The target is L-threonylcarbamoyladenylate synthase from Nitrospinota.

Target sequence: MPQILKVDPNTEDVFTKARKVLLAGGVIAFPTDTFYGLGVDPFNREAVNKVFELKGREKNKPLILLISSRVQLETMVKEITPAHSALIQKFWPGPLTLLFKPSSVIPENVLAGSNRIGIRQPGNTMTRNLISTLGQPVTAPSANLSGESPPITAKQVQQSFGNQVDLIIDGGTCQGGKSSTLVDAVEMPVRLVRQGAITFSAIETALRNIAETVHPEVLG

Starting minibinder sequence: MIYKLISVKRYKLGSYSFVRMRFENEKGEIATIILSQNENASDDEDDISGEDDEEGEKEFAELVE

Structure prediction before any mutation:
């Protein structure tokens, strides 16, 4: 049976238990600012394969990573472009997923054949504190069977997976609704791949301000 | 050195929307930022594979000319 642990003001025990599960190659579920996500240690190939199996996810669909800090970002990616910097400054923490060129530390089954890695610093403070306690990035595809609706409650996660998830962190109801906005800012054009909670016009506005907030000589 | 926005051009080809933003600094140097969107792209939270197809690549090339 999955362990469901409710998050409260004294949550350190919950996060420490989550870390132990993750490092043992287990599967956790946790809330984000959009939907509940499925987390494993992204550097454990067997744990990553479990996520694909649990979700019935096609092996050619990359997993995204959640981070809590800039240092974590810098180890995961080859380059942070001026467009990346402008979008990070405006929208992180928040419901923006950015595509980067992956560094060599990211296992191939996380990338699933892609030359891009999706990364987000989530808007939910509890989730950032969890990731900080984990001490590393964590996978976060939505915690549903592929093709089904993403969950916004711990109960919905339990209904989908039962005891196949080792730990469910009940952080209440996620906002739900729209997915994170997905942007590829590796090169020109900057591509709004999926419009979610952040609109095309909001992305455009942030990019217009790049010359006022980023070192100008890197724009050219 | 400060770049200021000097023009914005918008256009749409098929399912793609583009915004070209041009900036100029005090030495007269130009920087360009182009934002694109395929308006028919998936909104699935798990789908991060929205690569441009051949049509989108052609449309981008025309924009930068």
């Amino acid at each position: 049976m999955p362990q469901i642990l409710k998050v409260d003001p004294n949550t350190e025990d919950v996060f420490t238990k989550a870390r132990k599960v993750l490092l043992a190659g287990g599967v956790i579920a946790f809330p984000t600012d959009t939907f509940y996500g499925l987390g494993v240690d992204p550097f454990n190939r067997e744990a990553v394969n479990k996520v694909f199996e649990l979700k019935g996810r096609e092996k050619n669909k990359p997993l995204i990573l959640l981070i809590s800090s800039r240092v974590q970002l810098e180890t995961m990616v080859k380059e942070i472009t001026p467009a990346h910097s402008a979008l990070i400054q405006k929208f992180w923490p928040g419901p923006l997923t950015l595509l980067f060129k992956p560094s060599s530390v990211i296992p191939e089954n996380v990338l699933a054949g892609s030359n891009r890695i999706g990364i987000r610093q989530p808007g939910n403070t509890m989730t950032r504190n969890l990731i900080s306690t984990l001490g590393q990035p964590v996978t976060a595809p939505s915690a549903n069977l592929s093709g089904e609706s993403p969950p916004i409650t711990a109960k919905q996660v339990q209904q989908s997976f039962g005891n196949q998830v080792d730990l469910i962190i009940d952080g209440g109801t996620c906002q739900g609704g729209k997915s994170s906005t997905l942007v590829d800012a590796v090169e020109m054009p900057v591509r709004l791949v999926r419009q979610g909670a952040i609109t095309f016009s909001a992305i455009e506005t942030a990019l217009r301000n790049i010359a006022e907030t980023v070192h100008p000589e890197v724009l050219g | 050195m400060i770049y200021k926005l000097i023009s914005v051009k918008r256009y749409k080809l098929g399912s793609y929307s583009f915004v070209r933003m041009r900036f100029e600094n005090e030495k007269g140097e130009i920087a360009t930022i182009i934002l694109s969107q395929n308006e028919n792209a998936s909104d699935d939270e798990d789908d991060i594979s929205g690569e441009d197809d051949e049509e989108g690549e052609k449309e981008f090339a025309e924009l930068v000319e």

The structures are generated by computation, and the binding effects are predicted from them rather than measured.

## Mutant 1: V19E, E45R

The parent sequence, meaning the best design so far, is initially the starting minibinder. Its V19, on strand 2, rests against target F200 and E204. Its loop residue E45 touches target F35, hydrogen-bonds to S179 and S180, and forms a salt bridge with R194.

Predicted affinity after V19E and E45R stands far below that of the parent sequence. No reliable pose emerges, but either replacement could bring like charges together: binder E19 with target E204, or binder R45 with target R194.

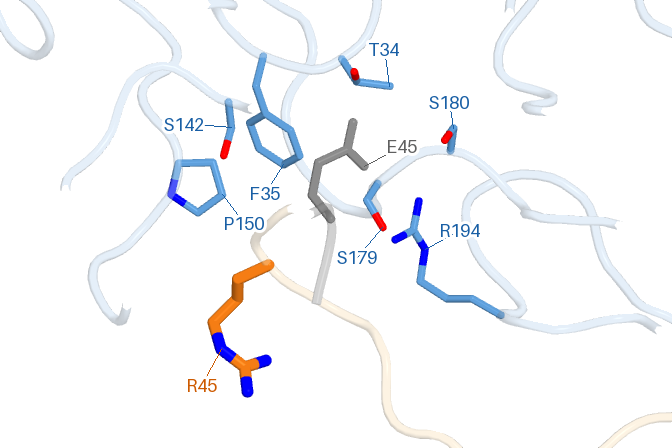
E45R near target F35, S179 and R194, with the old side chain gray, the new one orange and target residues blue. Only one of the repeated predictions is pictured each time, with dashes for its possible hydrogen bonds; the description keeps to bonds found in a majority of the models.

## Mutant 2: L35H, Q37L, A41I

On binder strand 3, L35 nestles among target V190, F200, I203, E204 and L207. Binder Q37 touches target L192 and F200, while A41, in the binder's loop, grazes target V193.

These replacements are expected to weaken binding greatly. The mutant cannot be placed with confidence. Polar histidine in a largely hydrophobic site is a plausible cause, though its effect is not isolated.

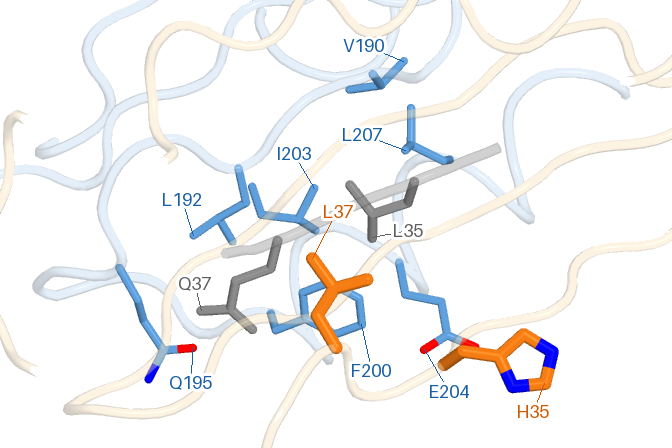
L35H and Q37L, overlaid on the parent's pose, with target V190, L192, F200 and L207.

## Mutant 3: M21G, S36I, D44E

Binder M21, on strand 2, lies against target L207 and R208. Binder S36 touches target P189 and pairs strand 3 with target V190 and L192 through backbone hydrogen bonds. In the binder's loop, D44 bonds through its backbone to target R194.

Upon these replacements, the complex is predicted to form far less readily. The new contacts are uncertain, but glycine removes a hydrophobic side chain and tends to destabilize strands, which may contribute.

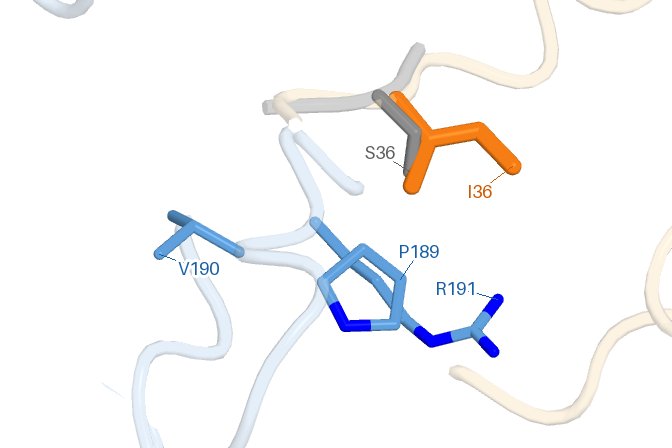
S36I beside target P189, V190 and R191.

## Mutant 4: I33L, Q37K

Both positions lie on binder strand 3, where I33 meets target M188, L207 and I210, and Q37 meets target L192 and F200.

Computed affinity after I33L and Q37K stands above that of the parent sequence, so both are carried forward. Each keeps its partners. Elsewhere, binder V8 and F23 gain contact with target R208 and I210 respectively, while binder Y3 leaves target L219 and the loop loses some hydrogen bonds. The sheet may sit more snugly, but neither replacement can take sole credit.

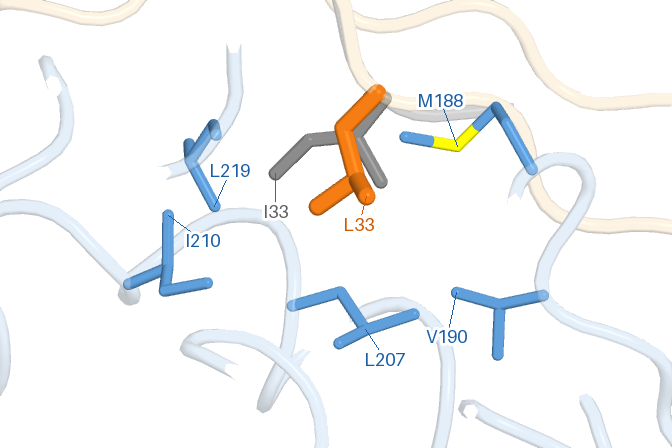
I33L among target M188, L207 and I210.

## Mutant 5: Y3W

Near the binder's N-terminus, Y3 only brushes target A211 and P216.

Y3W is expected to leave binding about as is, and the parent sequence stays. Tryptophan lies against target P216 and L219 and hydrogen-bonds to the P216 backbone. Added contacts evidently do not guarantee a predicted gain.

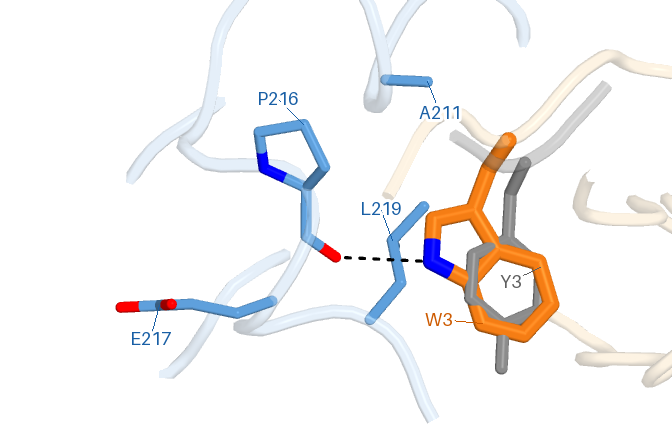
Y3W near target A211, P216 and L219.

## Mutant 6: S36V, D52S

Binder S36 pairs with the target strand beside P189, and D52, in the binder's helix, skims target R191.

Upon S36V and D52S, the modelled complex forms about as readily, and neither is kept. Valine preserves the pairing and reaches target R191, while serine finds no lasting partner and binder F60 leaves target M188 and P189. The pairing probably survives because it relies on backbone atoms.

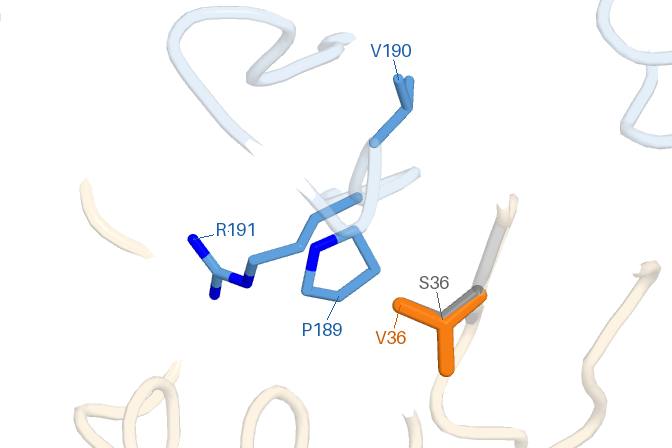
S36V alongside target P189, V190 and R191.

## Mutant 7: F60R

F60, in the binder's helix, covers target M188 and P189.

Predicted affinity after F60R stands roughly level with that of the parent sequence, which is retained. Arginine keeps the contact with target P189 but approaches the similarly charged R191. Binder V64 takes up target M188, perhaps compensating for the missing ring.

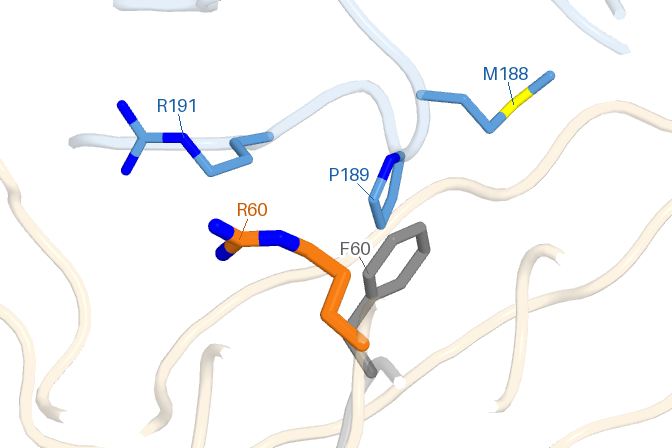
F60R with target M188, P189 and R191.

## Mutant 8: L5F

L5, on binder strand 1, leans on target R208.

L5F is expected to leave binding essentially unchanged and is not adopted. Phenylalanine touches the same arginine, while binder V8 loses its contact there. The larger side chain seems to offer no net packing advantage.

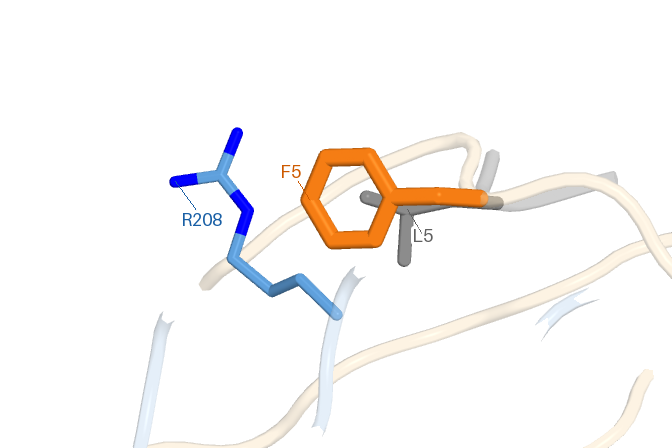
L5F next to target R208.

## Mutant 9: L33Q, D46E, F60I

Binder L33 sits against target M188, L207 and I210. The binder's loop residue D46 holds target R57 by a salt bridge and backbone hydrogen bond, and binder F60 covers target M188 and P189.

Upon these replacements, the complex is predicted to form about as readily, so the parent sequence stays. Glutamine makes only glancing contacts, and isoleucine retains target P189. Glutamate keeps target R57, adding a salt bridge to K55 and a hydrogen bond to S146. Gains in the loop may offset looser packing on the strand.

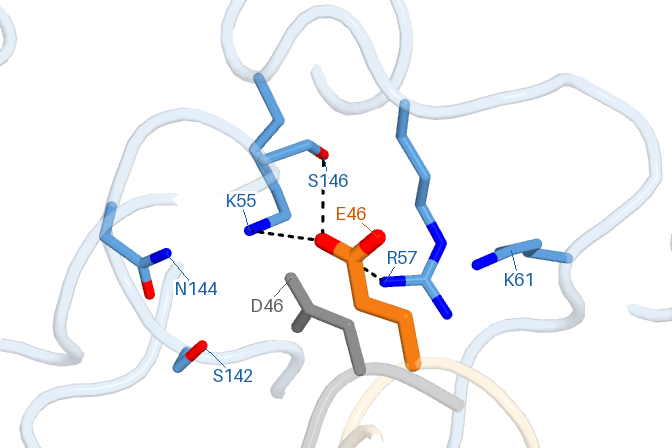
D46E among target K55, R57 and S146.

## Mutant 10: M21L, I48V

Binder M21 contacts target L207 and R208, while I48, in the binder's loop, tucks against target P62, I64 and L182.

Modelled affinity after M21L and I48V stands about level with that of the parent sequence, and neither is retained. Both new side chains keep the same partners, suggesting that these sites tolerate modest changes in hydrophobic shape.

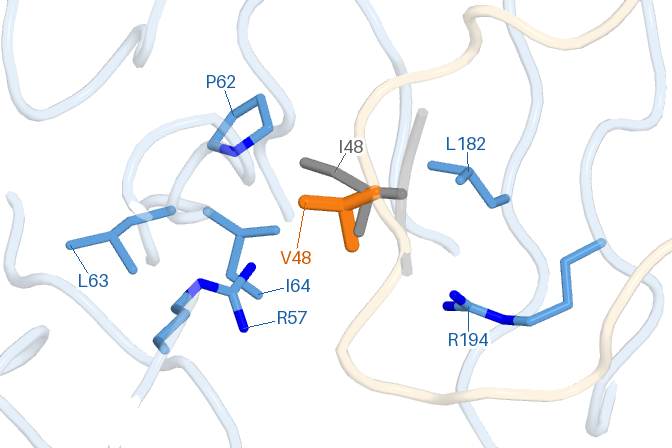
I48V near target P62, I64 and L182.

## Mutant 11: E24R, F60V

E24, on binder strand 2, has no persistent target contact, while binder F60 rests on target M188 and P189.

E24R and F60V are expected to leave binding much as is, and both are set aside. Arginine also finds no steady partner, and valine touches only target P189. With mutants 7 and 9, this suggests that binder position 60 does not need an aromatic ring.

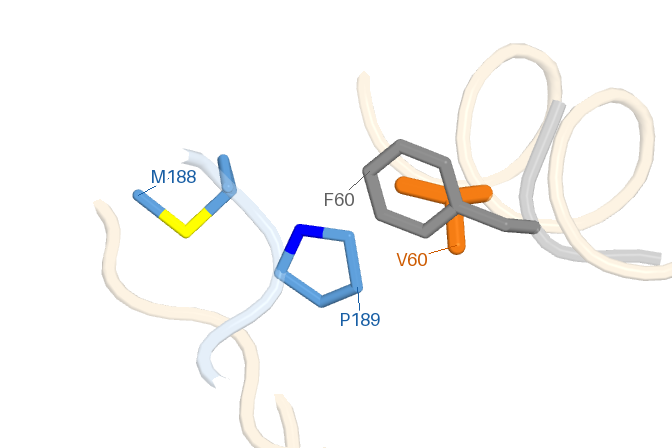
F60V beside target M188 and P189.

## Mutant 12: E54L

E54 sits in the binder's helix and makes no sustained contact with the target.

Upon E54L, the complex is predicted to form more readily, and this mutant becomes the parent sequence. Leucine settles against target R191, which also gains a salt bridge from binder E57. Binder Y3 regains target L219, while binder F60 leaves target M188 and P189. Arginine has a hydrocarbon stem and a charged tip, so a hydrophobic residue with an acidic neighbour plausibly suits both parts.

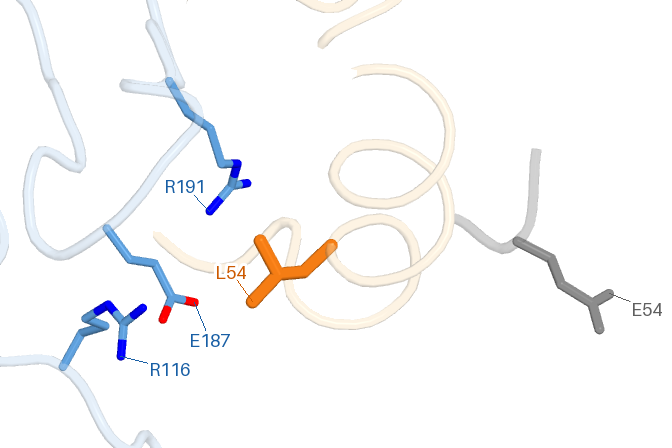
E54L, with the earlier binder overlaid on the mutant's pose, near target R116, E187 and R191.

## Mutant 13: V8W, S36D

V8, on binder strand 1, touches target R208. Binder S36 lies against target P189 and pairs with V190 and L192.

Predicted affinity after V8W and S36D stands far below that of the parent sequence. Tryptophan still touches target R208, and aspartate keeps the pairing while adding a salt bridge to target R191. However, binder L54 and E57 lose their packing against R191, and binder K58 loses a salt bridge to target E187. Aspartate may compete with the helix for R191, though the bulky tryptophan could also be responsible.

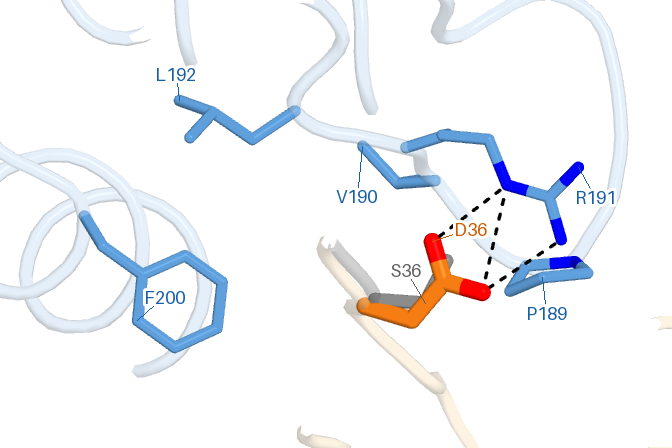
S36D with target P189, V190, R191 and L192.

## Mutant 14: T32V, E45S

T32, on binder strand 3, grazes target M188. Binder E45 rests against target S179 and bonds through its backbone to R194.

T32V and E45S are expected to weaken binding, so neither is kept. Valine only brushes target M188 and L219, and serine keeps the backbone bond but loses target S179. Binder K58 and A61 also lose target E187 and P189 respectively. Removing a negative charge near target R194 may matter, but this pair does not isolate that effect.

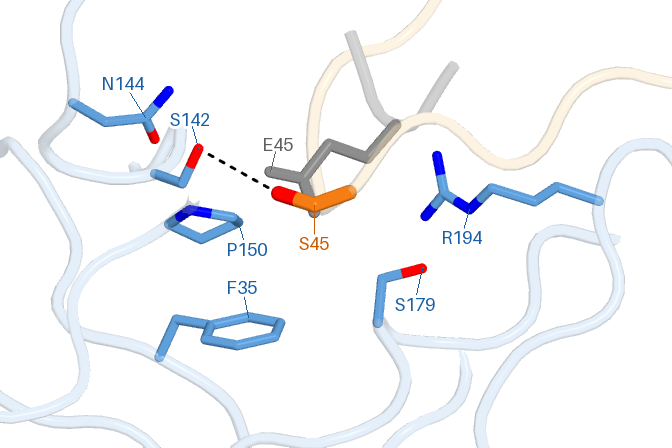
E45S near target F35, S179 and R194.

## Mutant 15: L5T, S36V

Binder L5 lies along target R208, and binder S36 pairs with the target strand next to P189.

Upon L5T and S36V, the modelled complex forms less readily, and the parent sequence stays. Threonine trades target R208 for a hydrogen bond to E212, and valine again reaches target R191. Binder V8, M21 and F23 lose target R208, L207 and I210 respectively, the latter two finding other partners. Since mutant 6 tolerates S36V, L5T is the likelier cause, although that comparison involves a different parent and companion replacement.

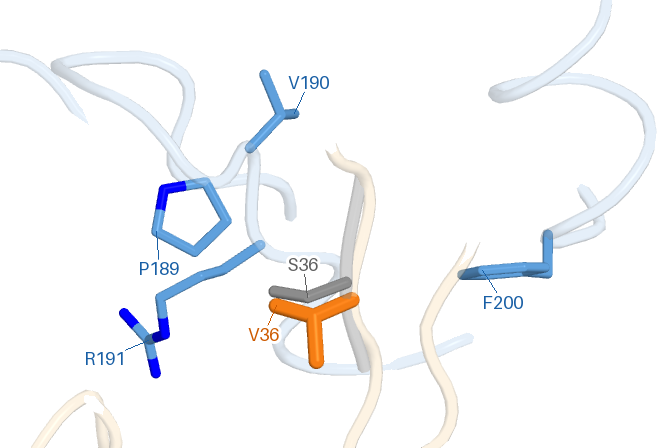
S36V with target P189, R191 and F200.

## Mutant 16: Y3W, L33V, G56I

Binder Y3 now touches target P216 and L219, and binder L33 meets target M188, L207 and I210. G56, in the binder's helix, has no stable target contact.

Together, these replacements are expected to improve binding, and all are carried forward. Tryptophan hydrogen-bonds to the target P216 backbone and extends its packing to G220, while valine keeps leucine's partners. Isoleucine makes no steady contact, but replacing glycine may stabilize the helix, where binder K58 gains target P189. Y3W alone is neutral in mutant 5, so the gain may come from the other replacements or the combination.

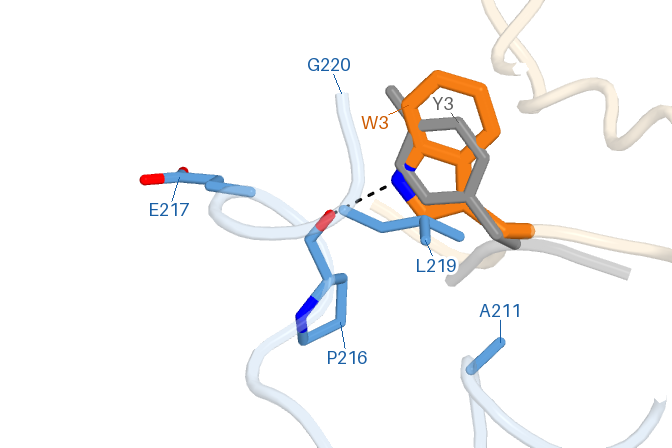
Y3W alongside target P216, L219 and G220.

## The final design

Mutant 16 is the best design overall and is predicted to bind far better than the start. It carries Y3W, I33V, Q37K, E54L and G56I.

Final sequence: MIWKLISVKRYKLGSYSFVRMRFENEKGEIATVILSKNENASDDEDDISGEDDLEIEKEFAELVE

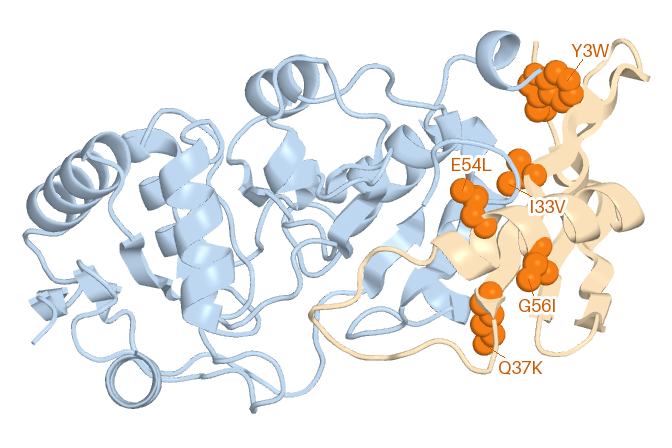
The final complex, with the target pale blue, the binder pale orange and side chains that differ from the start as orange spheres.

The predictions favor a binder whose positions 34 and 36 pair through the backbone with target V190 and L192. Beside that pairing, hydrophobic side chains at binder positions 19, 21, 23, 33 and 35 cover the target helix from F200 to I210. Leucine or phenylalanine suits binder position 5 against target R208, and an aromatic residue at 3 meets target P216 and L219.

In the binder's loop, the favored pattern is acidic residues at 45 and 46, near target R194 and R57, with a branched hydrophobic residue at 48. In its helix, L54 and E57 together engage target R191, while position 60 tolerates varied side chains.

The predictions argue against charge reversal at binder position 45, acids at 19 or 36, glycine at 21, histidine at 35, and small polar residues at 5 or 45. Each of these warnings is an inference from mutants with several replacements.